Substitutions in an antibody Fv designed against a BamE domain protein

The target was an outer membrane protein assembly factor BamE domain-containing protein from Gammaproteobacteria: MNIYPKVGIDNIQLGMNRRQVTDILGEPLEINTEKGDVEWVYTQNLELSFQREDLYLLGVITIGCKSARLYSKRIIGCNEGELTNIFPFLSLEDDFEEFGKDYVSQEKELSVWVTDGNVTNVSIFPEYDSTGEIPIWPKLSTVQI

The starting antibody Fv was: VH: EVKLLESGPGLVQPSQTLSLTCTVSGFSERRTYVSWVRQPPGKGLEWIAAIRYSGDTEYNSALKSRLSINRDTSKSQVFLKMNSLQTEDTAIYFCTRKNKHPPFHYWGPGTMVTVSS VL: DIQMTQSPPSLSASLGDKVTITCQASQDIGNQLAWYQQKPGKAPRQLIRYASFQALGTPSRFSGSGSGRDFSFSISNVASEDIASYYCLQLSGEETFGAGTKLEIK

This is the structural model for those sequences.
Amino acid sequence: MNIYPKVGIDNIQLGMNRRQVTDILGEPLEINTEKGDVEWVYTQNLELSFQREDLYLLGVITIGCKSARLYSKRIIGCNEGELTNIFPFLSLEDDFEEFGKDYVSQEKELSVWVTDGNVTNVSIFPEYDSTGEIPIWPKLSTVQI
Amino acid sequence: EVKLLESGPGLVQPSQTLSLTCTVSGFSERRTYVSWVRQPPGKGLEWIAAIRYSGDTEYNSALKSRLSINRDTSKSQVFLKMNSLQTEDTAIYFCTRKNKHPPFHYWGPGTMVTVSS
Amino acid sequence: DIQMTQSPPSLSASLGDKVTITCQASQDIGNQLAWYQQKPGKAPRQLIRYASFQALGTPSRFSGSGSGRDFSFSISNVASEDIASYYCLQLSGEETFGAGTKLEIK
């Protein structure tokens, strides 16, 4: 599985609607709803977020799969002490103690979560407009015959 | 560094307006749900109000006529106002943040508000 | 307006016991329920979300079950650090806490 910041993973792109996602990945294992927001859970620790404010377009992809690669390098399970050497664009944004630490790149719209000294999750987001509130969805790669 | 911190007046008089501030920081605040929960001394928890990153608000219907929740344009602060205070509004007021990726519910330390003459 | 009935209001246990706390919703809320622990003088901590999923960092001895209107929370192998008040929270509509359960160790 390859992670493409601001765009998606493999065949799944930020900005897809739920039907476009099921056409590619099939039905999720679980659907969790809270306050109108929808989270889809797939195998291999893949989670897809469809939020009310995004009109239920795919707005966040969260990856916990150990085979996942960011710029051709493995990231899940990476030791915190090596993290910023391997990925120099990351910096510590927040320390939430027992809940973990958030390493981010605002330029790449990337959040890398560290729990107990190791990377457990990577979340990717779309680029946002100048207000920081409205997604600029990546263009869908389409080949028409 | 504290990522979720309440501040408020401590002691206020009945009929006055309570103003509380929650300082919220971090990359993921764009996608967060910030809420206020209060707890009277020796009693249970009561949800008061919430605001989404979009600015959409929700209120406890029993308190709604006295409440206003807002965020500033920097999105580092969330404000709660409660008008027409009474002694039963005496409580610890918690600011809370729901992180979604990964999911956890983070609570501030709370600030005590005493409504007394 | 969704009412939450939490039982019992207090509970006394010995170390190593299994204890169970219940919440009943006045209407169907699916799995939109969470459980919280509040130790004396501290802010609450979420232990369970979506009725049965352990929140980040939750010890395995804490578990939740149920859907619809009837929900249970269990602590297996109760330890002294589990002395706290426990609350359910429904998230289907306007958020509503249960009245709480105070756990004491005899």

The site was largely an acidic β-sheet surface. Heavy CDR-H3 lay against the target's aromatic F96, F99 and W113, CDR-H1 and CDR-H2 reached target carboxylates including D37, E53, D54 and E109, and the light chain covered the target's E30 to K35 stretch. Residues are numbered sequentially along each chain, without an antibody numbering scheme.

All structures and outcomes here were computed, and none was measured in an assay. Each mutant was built on and compared with the baseline, the best design up to that point.

1. Heavy G26D and R30I with light E95D ranked worse than the starting design. Heavy D26 put a negative charge beside target E93 and D94, while heavy I30 gave up the salt bridge to target E109, which heavy R31 took over. Light D95 still paired with target K35. Repulsion at heavy 26 was a plausible cost, though it was not tested alone.

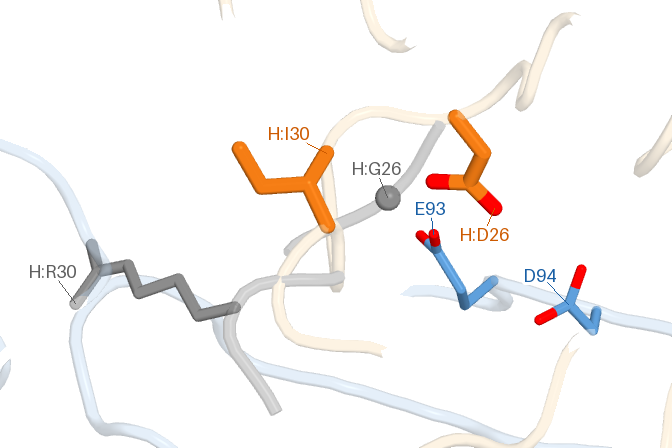
Heavy R30I and G26D with target E93 and D94, showing old side chains in gray, new ones in orange and target residues in blue. In every panel, a dashed line is a polar contact in that particular model; the text follows the consensus of the predictions, so the two can differ.

2. Predicted affinity fell sharply with heavy R52L, E58D and P102S plus light Q32I. In the baseline, heavy R52 formed salt bridges with target D37 and E53, heavy E58 paired with target K35, and heavy P102 rested on target W113. The mutant could not be placed reliably, so its contacts were unknown. Removing arginine from an acidic patch was one likely cause.

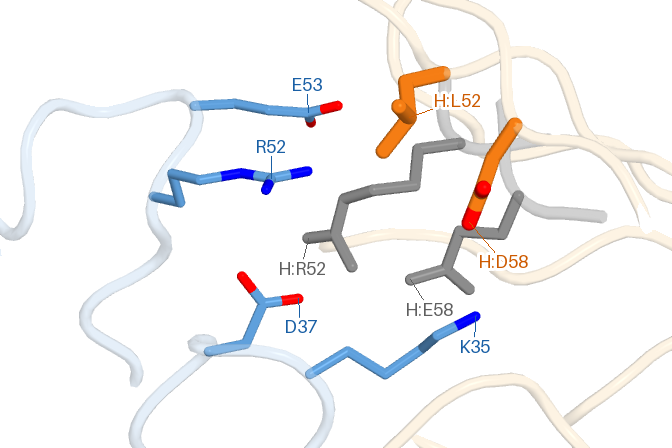
Heavy R52L and E58D with target K35, D37, R52 and E53.

3. The mutant carrying heavy G26I and F104M with light G93Y ranked worse. Heavy M104 kept the phenylalanine's aromatic partners, and heavy I26 only grazed the target. Light Y93 lost the backbone hydrogen bond to target K35, and heavy K3 left target D94 and F96. Bulky replacements for the glycines may have disturbed the local fit.

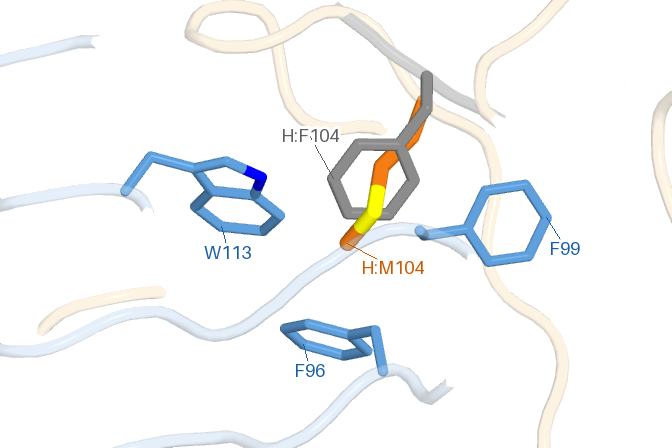
Heavy F104M with target F96, F99 and W113.

4. Heavy R97H, H101L, F104V and Y106F together lowered predicted affinity. Heavy L101 added contact with target F125, but heavy H97 lost target F96, heavy V104 retained only target W113, and heavy F106 lost target F99. Thinner coverage of the aromatic patch probably outweighed the gain.

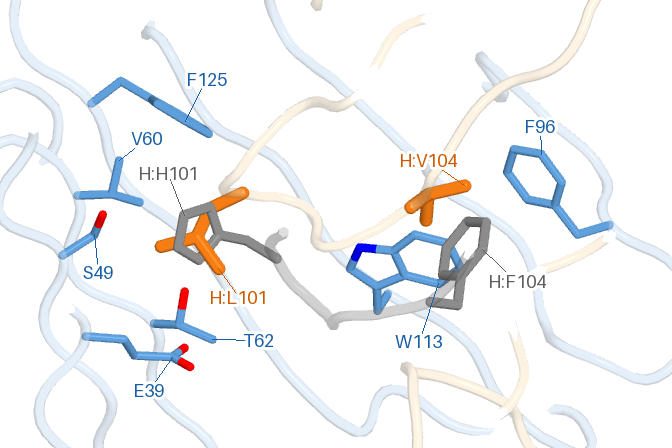
Heavy H101L and F104V with target residues including V60, F96, W113 and F125.

5. Heavy R30T and S54T with light E95N left the ranking about the same, and the baseline stayed. The pose shifted: heavy T30 hydrogen-bonded to the backbone of target G132, and heavy R31 picked up target E109. Heavy T54 touched target E53 without serine's hydrogen bond, while light N95 held target K35 by a hydrogen bond in place of a salt bridge. These exchanges apparently balanced out.

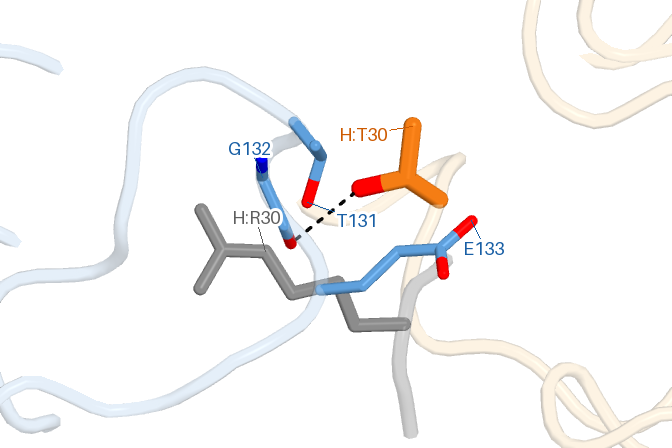
Heavy R30T with target T131, G132 and E133, the old binder overlaid on the new pose.

6. Predicted affinity was essentially unchanged by light N31H and Y50S. Light S50 barely reached target N32, against which the tyrosine had rested, and light H31 lost an already marginal contact with the same residue. That packing seemed to contribute little, and neither substitution was kept.

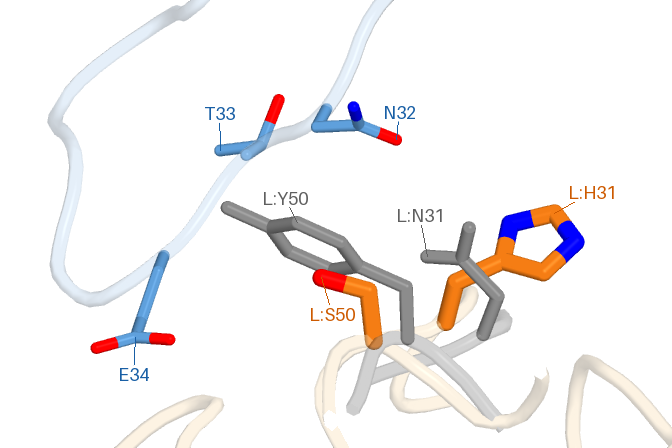
Light Y50S and N31H with target N32, T33 and E34.

7. Heavy K100V and P102T ranked better and became the baseline. Heavy K100 had formed a salt bridge with target D37, whereas valine nestled against target Q51, V60 and F125. Heavy T102 kept proline's contact with target W113 and added F96. Covering these largely nonpolar surfaces may have been worth more than the ion pair, even as heavy F27 lost much of its packing.

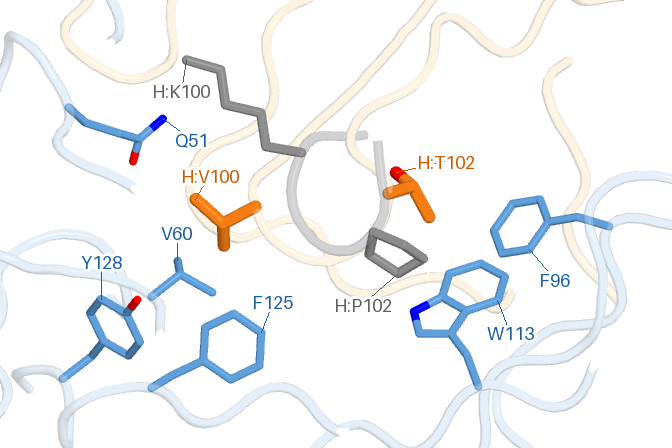
Heavy K100V and P102T with target Q51, V60, F96, W113, F125 and Y128, the old binder overlaid on the new pose.

8. With heavy F27R and F104V, the ranking hardly moved, so the baseline stood. Heavy F27 had only brushed target E93, while arginine formed a salt bridge with it and hydrogen-bonded to target S91 and the L92 backbone. The smaller heavy V104 lost target F99 but kept F96 and W113. Gain and loss may have cancelled, or both may have been minor.

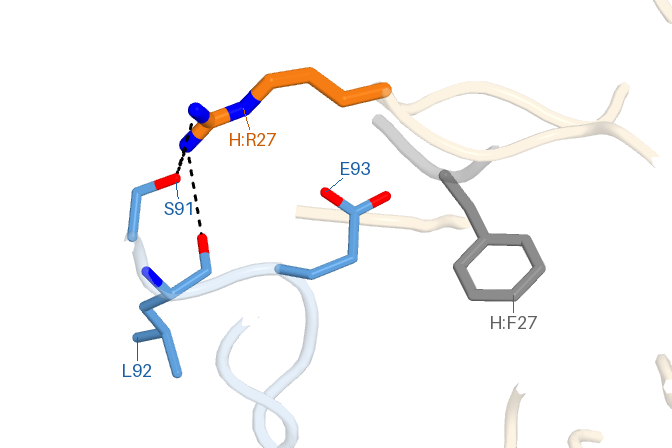
Heavy F27R with target S91, L92 and E93, the old binder overlaid on the new pose.

9. Light F53V and L91M ranked about level with the baseline and were not carried forward. Light V53 withdrew from most of the ring's contact with target E30, and light M91 lay against target E34 and K35 as leucine had. A phenyl ring beside that glutamate evidently offered little.

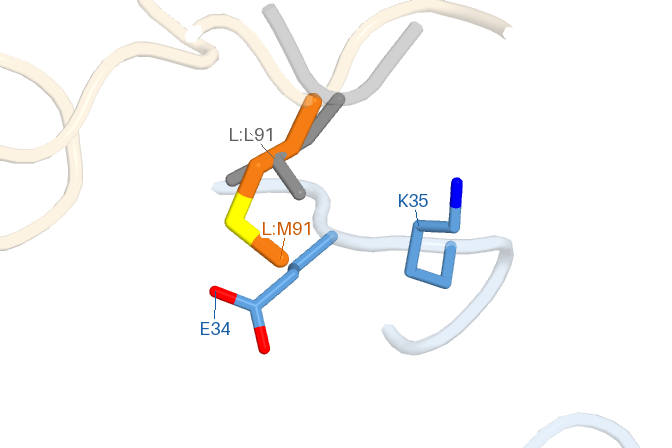
Light L91M with target E34 and K35.

10. Heavy R30K, H101F and F104N with light F53R made no clear difference to predicted affinity, and none was retained. Light R53 formed salt bridges with target E30 and E47, heavy K30 preserved the one with target E109, and heavy F101 added contact with target Y128. Heavy N104, however, nearly lost the aromatic patch. That loss could have masked a useful charge match.

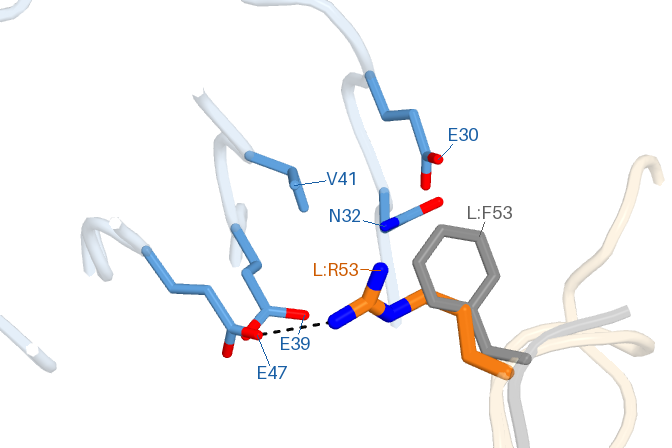
Light F53R with target E30, N32, E39, V41 and E47.

11. Predicted affinity fell with heavy G26S, D56T and Y106D plus light Q32G. Heavy D106 surrendered most of tyrosine's packing against target F96 and F99, a surface poorly suited to a carboxylate. Heavy T56 lost the salt bridge to target R52, and light G32 scarcely reached target T33. Any of these losses could have contributed.

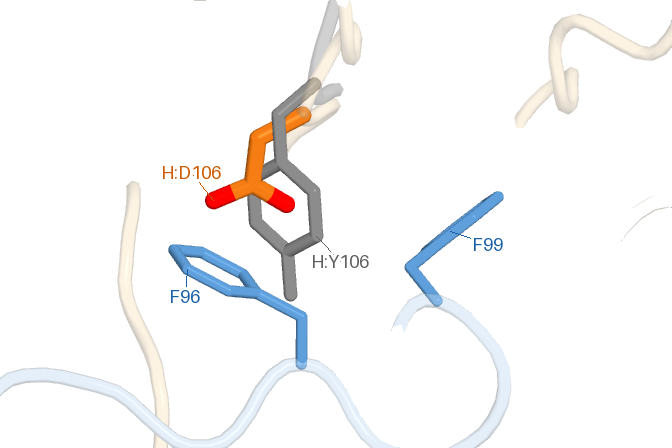
Heavy Y106D with target F96 and F99.

12. Heavy F27N, R31Y and R52A with light Y50H ranked far worse. Heavy A52 lost the salt bridges to target D37 and E53, and nearby heavy D56 parted from target R52. Heavy Y31 reduced the salt bridge with target D54 to a hydrogen bond, and light H50 lost its predecessor's hydrogen bond to target E39. Stripping positive charge from this acidic region was the likeliest explanation.

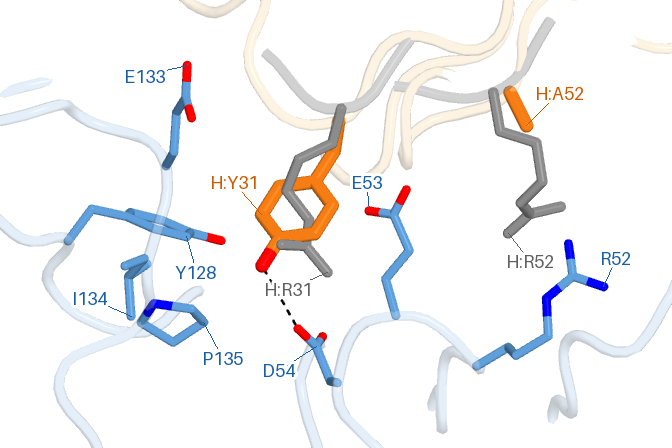
Heavy R31Y and R52A with target residues including R52, E53, D54 and Y128.

13. Heavy R52Y, Y53F, V100T and F104K brought a large fall in predicted affinity. Heavy Y52 touched target E53 but could not replace arginine's salt bridges, while heavy F53 kept its packing. Heavy T100 traded nonpolar contacts for a hydrogen bond to target Q51, and heavy K104 paired with target D102 but left F96 and F99. The new polar contacts apparently failed to repay these losses.

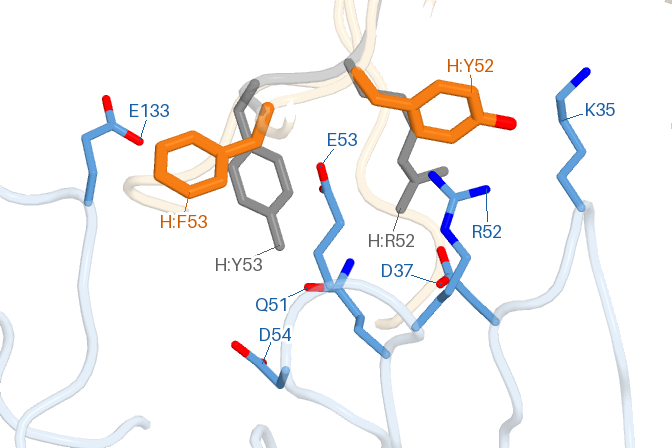
Heavy R52Y and Y53F with target residues including D37, R52, E53 and E133.

14. Predicted affinity rose with heavy P103K plus light Q32N and E95N, making this mutant the baseline. Heavy P103 had made no lasting contact, but lysine reached the hydroxyls of target S49 and T62, and heavy H101 gained hydrogen bonds to target S123 and Y128. Light N32 loosened from target T33, and light N95 exchanged its salt bridge with target K35 for a hydrogen bond. The contacts pointed to CDR-H3 as the source of the gain, although no mutant isolated it.

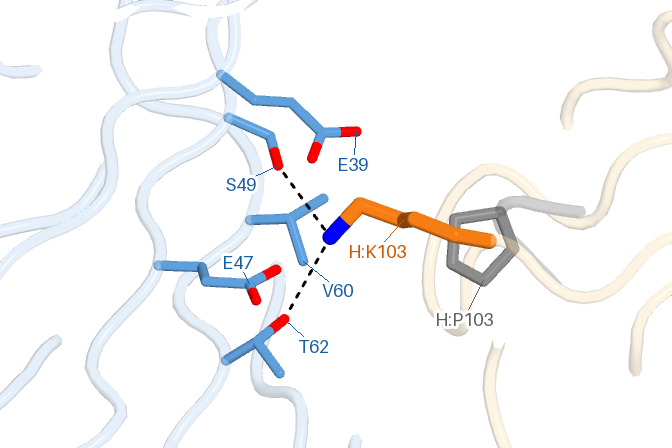
Heavy P103K with target E39, E47, S49, V60 and T62.

15. The combination of heavy E58Q and Y106F with light F53Y ranked worse. Neutral heavy Q58 lost the salt bridge to target K35. Heavy F106 still met target F96 but lacked the hydroxyl that had bonded to target D94 in this baseline, and light Y53 lost target V41. These conservative substitutions seemed to remove useful interactions while adding little.

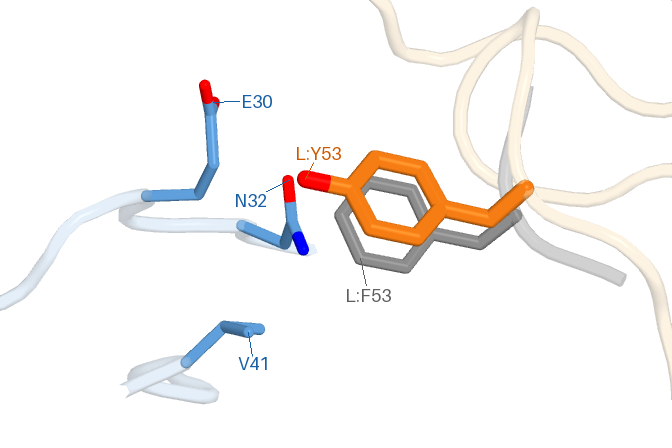
Light F53Y with target E30, N32 and V41.

16. Heavy Y53F with light F53R, L91T and E94V ranked better and was kept. Light R53 again paired with target E30 and E47 while staying against V41, this time with heavy F104 intact. Light T91 added hydrogen bonds to target E34 and, through its backbone, K35. Heavy F53 packed as tyrosine had, and light V94 remained peripheral, so the better polar match at light 53 and 91 probably explained the rise.

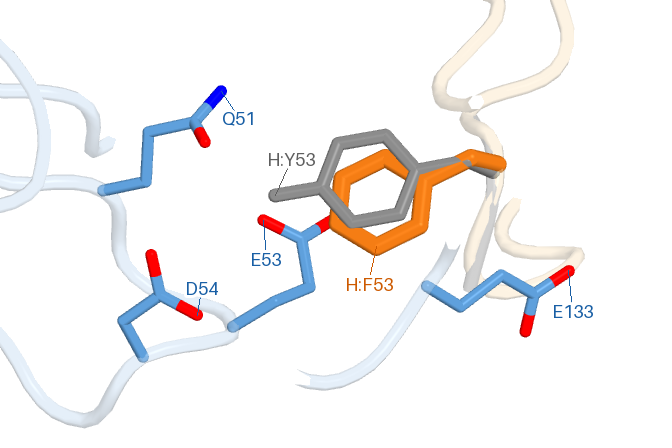
Heavy Y53F with target Q51, E53, D54 and E133.

Mutant 16 was the best design overall and ranked far better than the start, with a confidently predicted interface. It carried heavy Y53F, K100V, P102T and P103K, and light Q32N, F53R, L91T, E94V and E95N.

Its sequence was: VH: EVKLLESGPGLVQPSQTLSLTCTVSGFSERRTYVSWVRQPPGKGLEWIAAIRFSGDTEYNSALKSRLSINRDTSKSQVFLKMNSLQTEDTAIYFCTRKNVHTKFHYWGPGTMVTVSS VL: DIQMTQSPPSLSASLGDKVTITCQASQDIGNNLAWYQQKPGKAPRQLIRYASRQALGTPSRFSGSGSGRDFSFSISNVASEDIASYYCLQTSGVNTFGAGTKLEIK

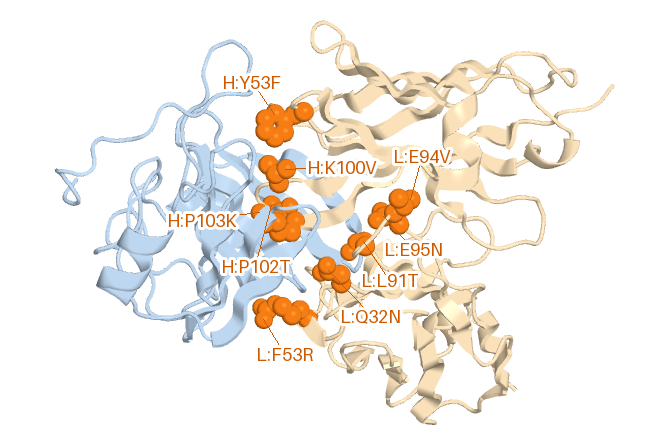
The whole final complex, with the target pale blue, the binder pale orange and side chains that differ from the start as orange spheres.

The predictions favored positive side chains facing this target's carboxylates: heavy R52 at target D37 and E53, heavy R31 at target D54, and light R53 at target E30 and E47. Every mutant lacking heavy R52 ranked far worse, though each carried other substitutions too. Acidic heavy D56 and E58 suited target R52 and K35, whereas charge at heavy 30 and light 95 appeared dispensable.

In CDR-H3, the favored pattern was compact residues at heavy 100 and 102, a long hydrogen-bond donor at 103, and aromatic rings at 104 and 106 over the target's F96, F99 and W113 patch. Heavy V100 had no steady contact in the final model, leaving its role uncertain. On the light chain, small polar residues at 91 and 95 suited target E34 and K35.

The predictions argued against removing heavy R52, replacing heavy Y106 or E58, or adding a side chain at heavy G26, all of which appeared only in mutants that ranked worse. Replacing heavy F104 was sometimes tolerated but never accompanied a gain. Because substitutions always came in groups, these preferences for individual positions remained inferences.